# Side-chain replacements in a minibinder against a bacterial SRPBCC family protein

The binder covers a largely nonpolar surface of a bacterial SRPBCC family protein, formed by one face of a helix, neighboring strand residues and several loops bearing proline and glycine.

Target sequence: MGPCYQRDRGGRAMSEVKVSETVAAPAAKVWDVLGDFGGVMKWGGPMMQSCTLEGEGVGAVRRIGLAGALEIAERCEAYDAAKRSLSYTIIGKSPIPIRDYHSTLTVTETGASECRVDWNGRFEPEGVGEEQAQNMVRGIYTGGVAGVRKLLGV

Starting 94-residue minibinder: MRTKEEKDKALIKILKKIYSLATPEEKQFIHNFGLYPDLDDEDFDPDALAPFPINEQRGLFEVAYKHFSSPEAKELAKEALEIIDEYEESVKKQ

In silico complex, binder last:
């Protein structure tokens, strides 16, 4: 055990969702879509009503208007175009029952016309059970990949 | 004027009917954003949806009204939105 050992933490601080899906498109094409932090309207589906972007790269904030007069603001926390990876968090009020949300997506080339999207979130459920919160976040990620497939015709 | 409980029951009945009319993609949307894993279950408990009570699911019904394929589902979604409008009006008067 190193100096980072912490046996008194308890087991319920953070929940996690990991989605990994193959997309039948070149990684560069999928990254052109998902790596455009302000471009969620292209793939976000019928809940997305608007998106504005403030800034560029790390620290940029996308403000998304959702159906039902809901809003979500997300700040880019990491961006690496060479690795085709970005991370973001929710700032301000969350329209879903979670807090301390941090997400990373990565697009990995697996062939000339094939890639893998890995979309991982960490969060604390707020006012709901862990499984319910995980199902909501998983649905957002699987829905996002489905939106990319639809946009690219795959 | 219906009670809160009567409005909630009406909204759940509407959602179940919309779900039965939905395509597979539309059903998946309801599951992903509406948190209703089994709308065909007769034991469905609407109170198990806290903190998202059915009367706060305006966005779900807006999407169904604007984007679902079944004309009957779209009409039901409009009815649901009117019931939700009634909830929101009664809250403002308190």
């Amino acid at each position: 055990m190193g100096p980072c050992y912490q046996r008194d933490r308890g087991g319920r601080a953070m929940s996690e969702v990991k989605v990994s899906e193959t997309v039948a498109a070149p990684a560069a094409k999928v990254w052109d879509v998902l790596g455009d932090f302000g471009g969620v309207m292209k793939w976000g589906g019928p809940m997305m009503q608007s998106c504005t972007l403030e800034g560029e790269g790390v620290g940029a904030v996308r403000r998304i208007g959702l159906a039902g007069a809901l809003e979500i603001a997300e700040r880019c926390e990491a961006y690496d175009a060479a690795k085709r990876s970005l991370s973001y968090t929710i700032i301000g009020k969350s329209p879903i029952p979670i807090r301390d949300y941090h997400s990373t997506l990565t697009v990995t080339e697996t062939g000339a016309s094939e890639c893998r999207v890995d979309w991982n979130g960490r969060f604390e459920p707020e006012g709901v059970g862990e499984e319910q919160a995980q199902n909501m976040v998983r649905g957002i990620y699987t829905g996002g990949v489905a939106g990319v497939r639809k946009l690219l015709g795959v | 004027m219906r009670t809160k409980e009567e409005k909630d029951k009406a909204l759940i009945k509407i959602l179940k009917k919309i779900y039965s009319l939905a395509t597979p993609e539309e059903k998946q949307f309801i599951h992903n954003f509406g948190l209703y894993p089994d709308l065909d279950d007769e034991d469905f408990d609407p109170d198990a949806l806290a903190p998202f009570p059915i009367n706060e699911q305006r966005g779900l019904f807006e999407v169904a009204y604007k984007h679902f394929s079944s004309p009957e589902a779209k009409e039901l979604a409009k009815e649901a939105l009117e019931i939700i409008d009634e909830y929101e009006e009664s809250v403002k008067k308190q």

All structures described here, and all gains, losses and unchanged outcomes, are computed estimates rather than measurements. Each step modifies the best design so far.

## Tyr36Gly/Ala48Leu

With Tyr36Gly/Ala48Leu, the design is predicted to bind better than the start, and both replacements are kept. Loop position 36 has no steady target contact before or after. In helix 3, Ala48 grazes target Gln132, whereas Leu48 has no stable partner, and binder Phe52 loses its packing against target Pro97. These contacts do not explain the gain.

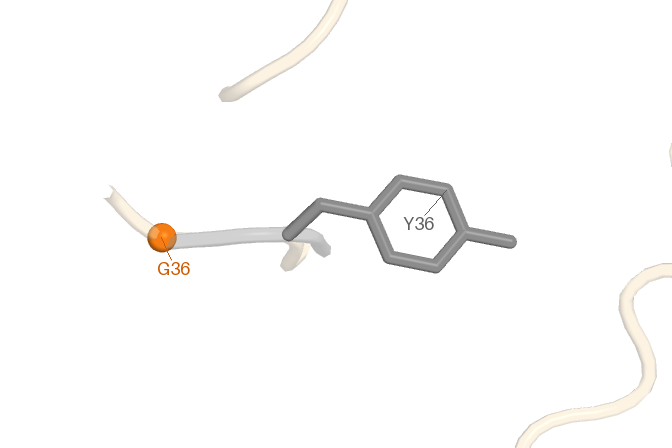
Tyr36Gly, with the old binder laid onto the new pose, the old side chain gray and the new orange; target residues, blue elsewhere, are too distant to appear. Only one of the repeated predictions is pictured each time, with dashes for its possible hydrogen bonds; a bond that most other predictions lack is treated as absent in the text.

## Val63Phe

Val63Phe is predicted to bind far worse and is dropped. Val63, in helix 4, rests against target Pro46 and Met47, while the variant cannot be placed reliably. The aromatic ring probably needs more room than this target loop allows.

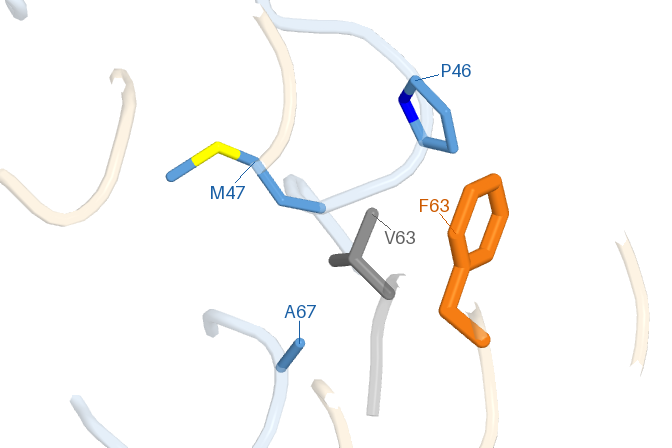
Val63Phe beside target Pro46, Met47 and Ala67.

## Gly59Val

The Gly59Val variant is predicted to bind much worse, so glycine stays. Gly59, in helix 4, lightly touches target Met47, Ala67 and Gly68. With valine no dependable complex emerges, suggesting that a branched side chain overfills the gap.

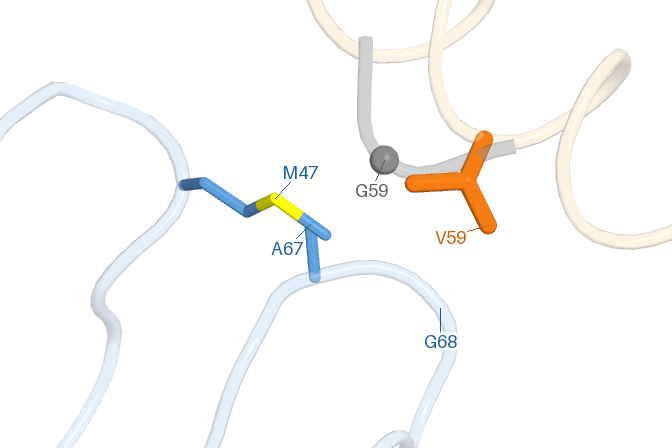
Gly59Val beside target Met47, Ala67 and Gly68.

## Tyr65Glu

Tyr65Glu leaves predicted binding about the same and is not adopted. Neither side chain at this helix 4 position steadily contacts the target, which may be why the added charge matters little.

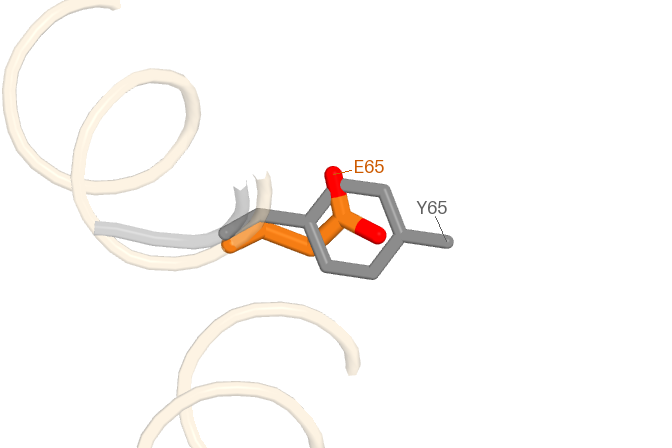
Tyr65Glu, with no target residue near enough to draw.

## Glu25Gln/Glu62Phe/His67Phe

Glu25Gln/Glu62Phe/His67Phe is predicted to bind far worse and is discarded. Beforehand, Glu25 in helix 2 forms a salt bridge with target Lys150. In helix 4, Glu62 hydrogen-bonds to the target Gly68 backbone and His67 lies against target Pro46. The variant's placement is uncertain; lost polar interactions or added bulk could be responsible.

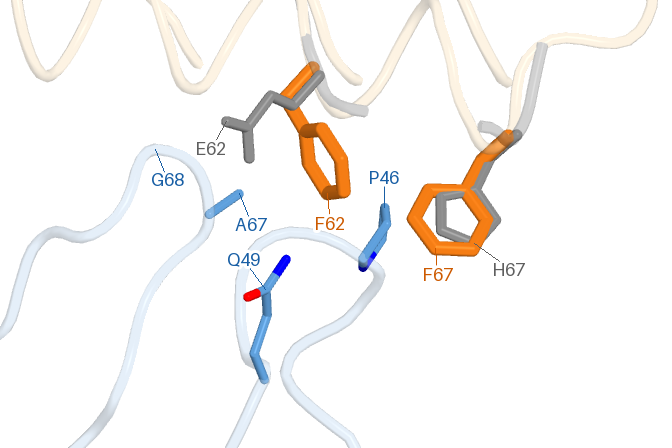
Glu62Phe and His67Phe, laid onto the earlier pose, with target Pro46, Gln49, Ala67 and Gly68.

## Gly59Tyr

With Gly59Tyr, the design is predicted to bind far worse, and glycine again stays. Its glancing contacts with target Met47, Ala67 and Gly68 give way to an uncertain binding arrangement. Like valine, tyrosine presumably keeps helix 4 from approaching closely.

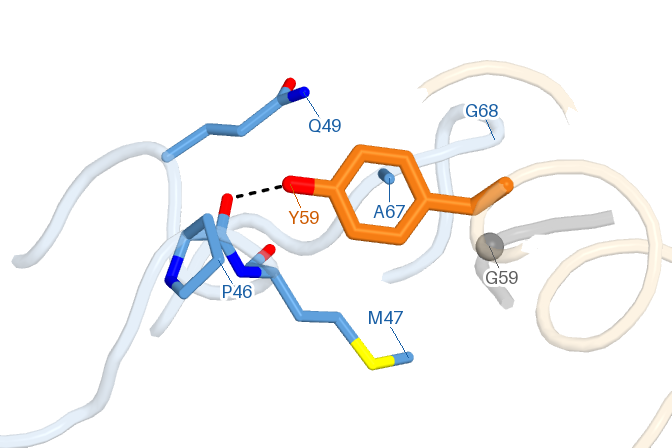
Gly59Tyr among target Pro46, Met47, Gln49, Ala67 and Gly68.

## Gly34Pro/Phe52Glu/Arg58Ile

The combination Gly34Pro/Phe52Glu/Arg58Ile is predicted to bind much worse and is rejected. Before the change, loop residue Gly34 skims target Gln132, Asn135 and Met136, loop residue Phe52 meets target Gln132, and Arg58 in helix 4 rests on target Gly68. No reliable pose remains. Proline may distort its loop, or glutamate may bring charge into nonpolar surroundings, but the effects cannot be separated.

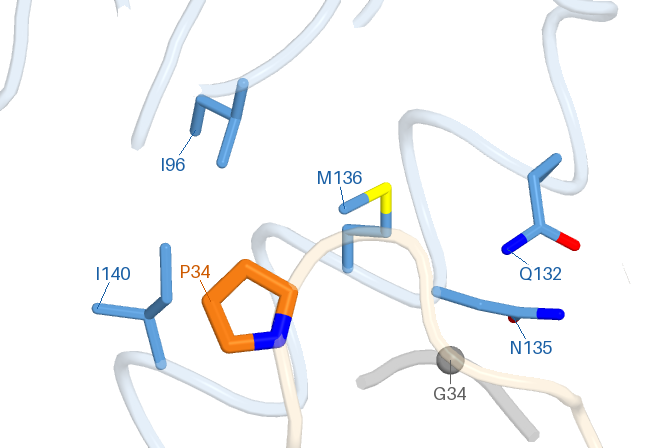
Gly34Pro, laid onto the earlier pose, with target Ile96, Gln132, Asn135, Met136 and Ile140.

## Gln28Lys/Val63Glu

Gln28Lys/Val63Glu is predicted to bind far worse and is set aside. Gln28 in helix 2 only brushes target Thr142, whereas Val63 sits against target Pro46 and Met47. The variant has no well-defined pose. A carboxylate facing that nonpolar pair is a plausible cause, although the lysine may contribute.

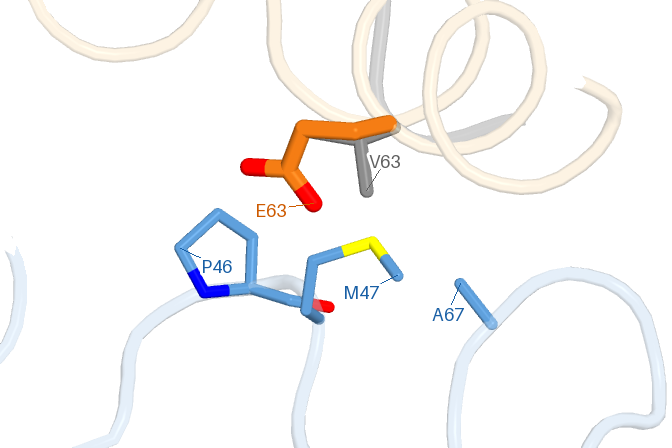
Val63Glu, laid onto the earlier pose, with target Pro46, Met47 and Ala67.

## Pro51Lys/Phe52Leu/Gly59Ala

With Pro51Lys/Phe52Leu/Gly59Ala, the variant is predicted to bind far better and becomes the best design so far. In helix 3, Pro51 packs against target Val128, while Lys51 only grazes that region. Leu52 meets target Met136, where Phe52 meets Gln132. Ala59 turns glycine's light touch into packing against target Met47 and Ala67. Elsewhere, the binder's Leu48 gains a backbone hydrogen bond to target Gln132, and its Glu25 loses the salt bridge.

A methyl group plausibly fills a space too small for valine or tyrosine, though no variant isolates its contribution.

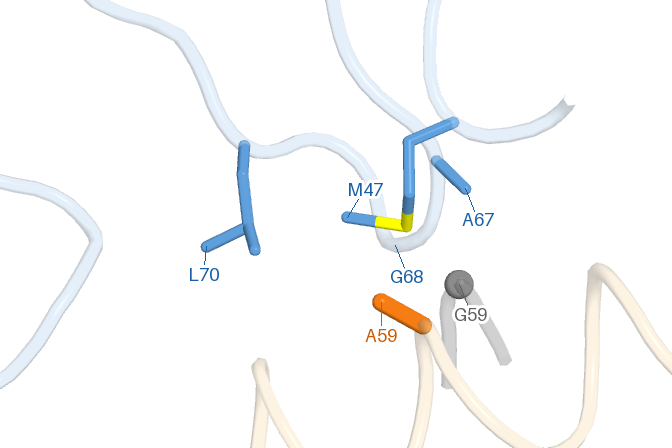
Gly59Ala with target Met47, Ala67, Gly68 and Leu70.

## Phe33Val

Phe33Val is predicted to bind worse, so phenylalanine is retained. Phe33, in helix 2, presses against target Met47, whereas valine makes only marginal contact with target Met136. The shorter side chain apparently cannot reach Met47.

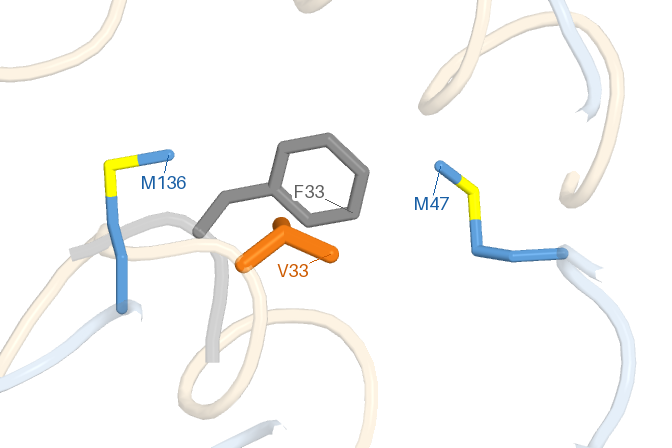
Phe33Val with target Met47 and Met136.

## Glu56Leu

The Glu56Leu variant is predicted to bind far better and is carried forward. Glu56, in helix 4, lies against target Leu70 and Ile96; leucine keeps both contacts and adds target Met136. The gain likely reflects removing a charge from a hydrophobic patch while filling that patch more completely.

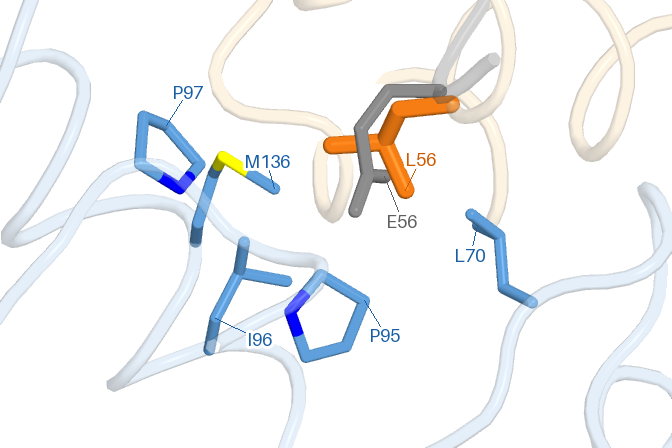
Glu56Leu with target Leu70, Pro95, Ile96, Pro97 and Met136.

## Gly36Thr/Leu48Tyr/Asn55Phe

Gly36Thr/Leu48Tyr/Asn55Phe is predicted to bind much worse and is dropped. By now Gly36 makes a backbone hydrogen bond to target Asn135, which threonine reduces to a faint contact. Tyr48 keeps the backbone bond to target Gln132 but loses leucine's packing there. In helix 4, Phe55 retains asparagine's contact with target Leu70 and adds Pro95, while binder Leu56 gains target Pro97. The added packing seemingly fails to offset the losses along the target helix, but no single replacement can be blamed.

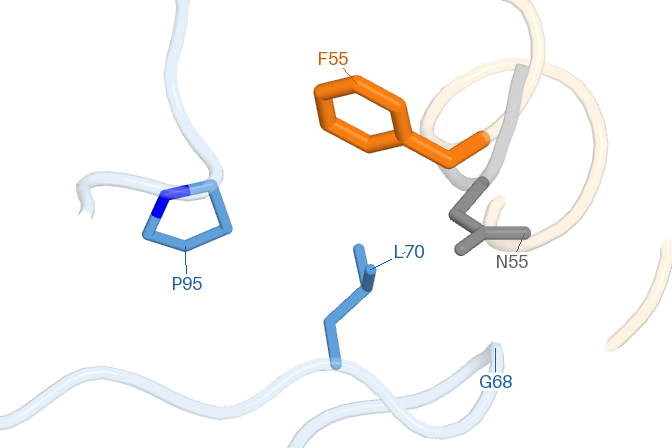
Asn55Phe with target Gly68, Leu70 and Pro95.

## Lys51Tyr

Lys51Tyr is predicted to bind about equally well, and lysine stays. Both side chains merely skim target Gly127, Val128 and Gln132, so the ring appears to find nothing more to grip.

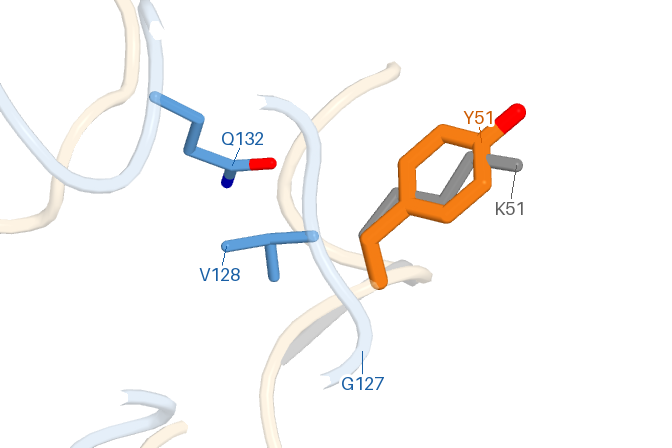
Lys51Tyr near target Gly127, Val128 and Gln132.

## Lys51Ala

Lys51Ala leaves predicted binding essentially unchanged and is not kept. Alanine makes the same faint contacts as lysine, suggesting that this side chain contributes little.

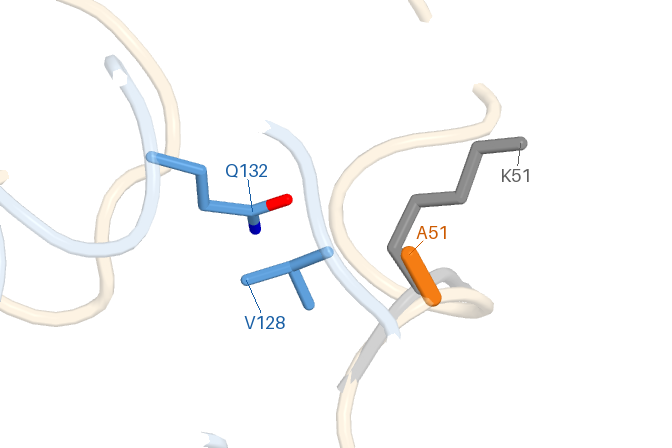
Lys51Ala near target Val128 and Gln132.

## Phe33Met/Leu48His/Leu52Gly

With Phe33Met/Leu48His/Leu52Gly, the design is predicted to bind worse, and none of the replacements is retained. Met33 preserves the contact with target Met47, and His48 keeps both the packing and the backbone bond with target Gln132. Gly52 loses leucine's contact with target Met136, a likely cause that this step does not isolate.

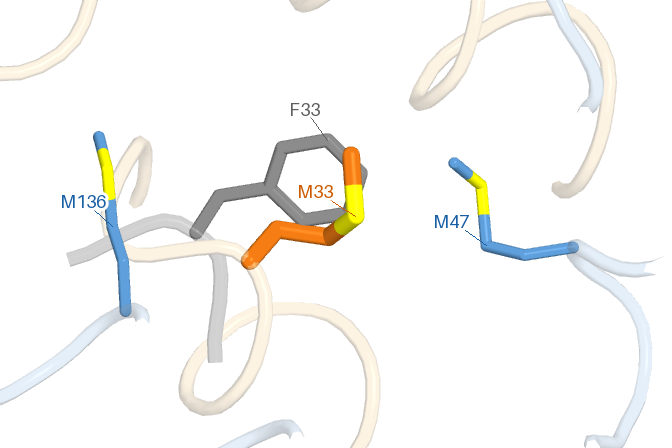
Phe33Met with target Met47 and Met136.

## The resulting design and what the predictions favor

The best design overall carries Tyr36Gly/Ala48Leu/Pro51Lys/Phe52Leu/Glu56Leu/Gly59Ala. It is predicted to bind far better than the start, with a confidently modelled interface.

Final sequence: MRTKEEKDKALIKILKKIYSLATPEEKQFIHNFGLGPDLDDEDFDPDLLAKLPINLQRALFEVAYKHFSSPEAKELAKEALEIIDEYEESVKKQ

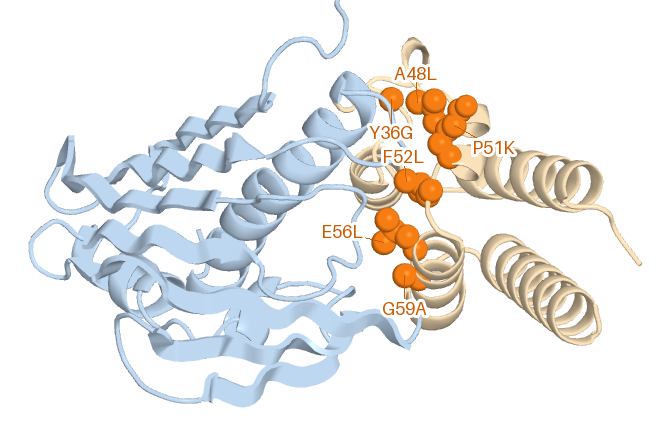
The final complex, with the target pale blue, the binder pale orange and side chains that differ from the start as orange spheres.

The predictions favor nonpolar side chains sized to fit two target patches. Around target Pro46, Met47 and Ala67, the binder presents Phe29, Phe33, Ala59 and Val63, flanked by His67. Position 33 benefits from more reach than valine offers, while position 59 needs to stay very small. Against target Leu70, Ile96 and Met136, leucine is strongly preferred to glutamate at binder position 56, with Leu52 also covering Met136.

Hydrogen bonds complete the modelled interface, linking binder Gly36 to target Asn135, binder Leu48 to target Gln132, and binder Glu62 to target Gln49 and Gly68. Binder positions 51 and 65 tolerate the replacements tried. The predictions disfavor branching or bulk at 59, an aromatic ring at 63 and, less certainly, charge at 63 or loss of the nonpolar side chain at 52.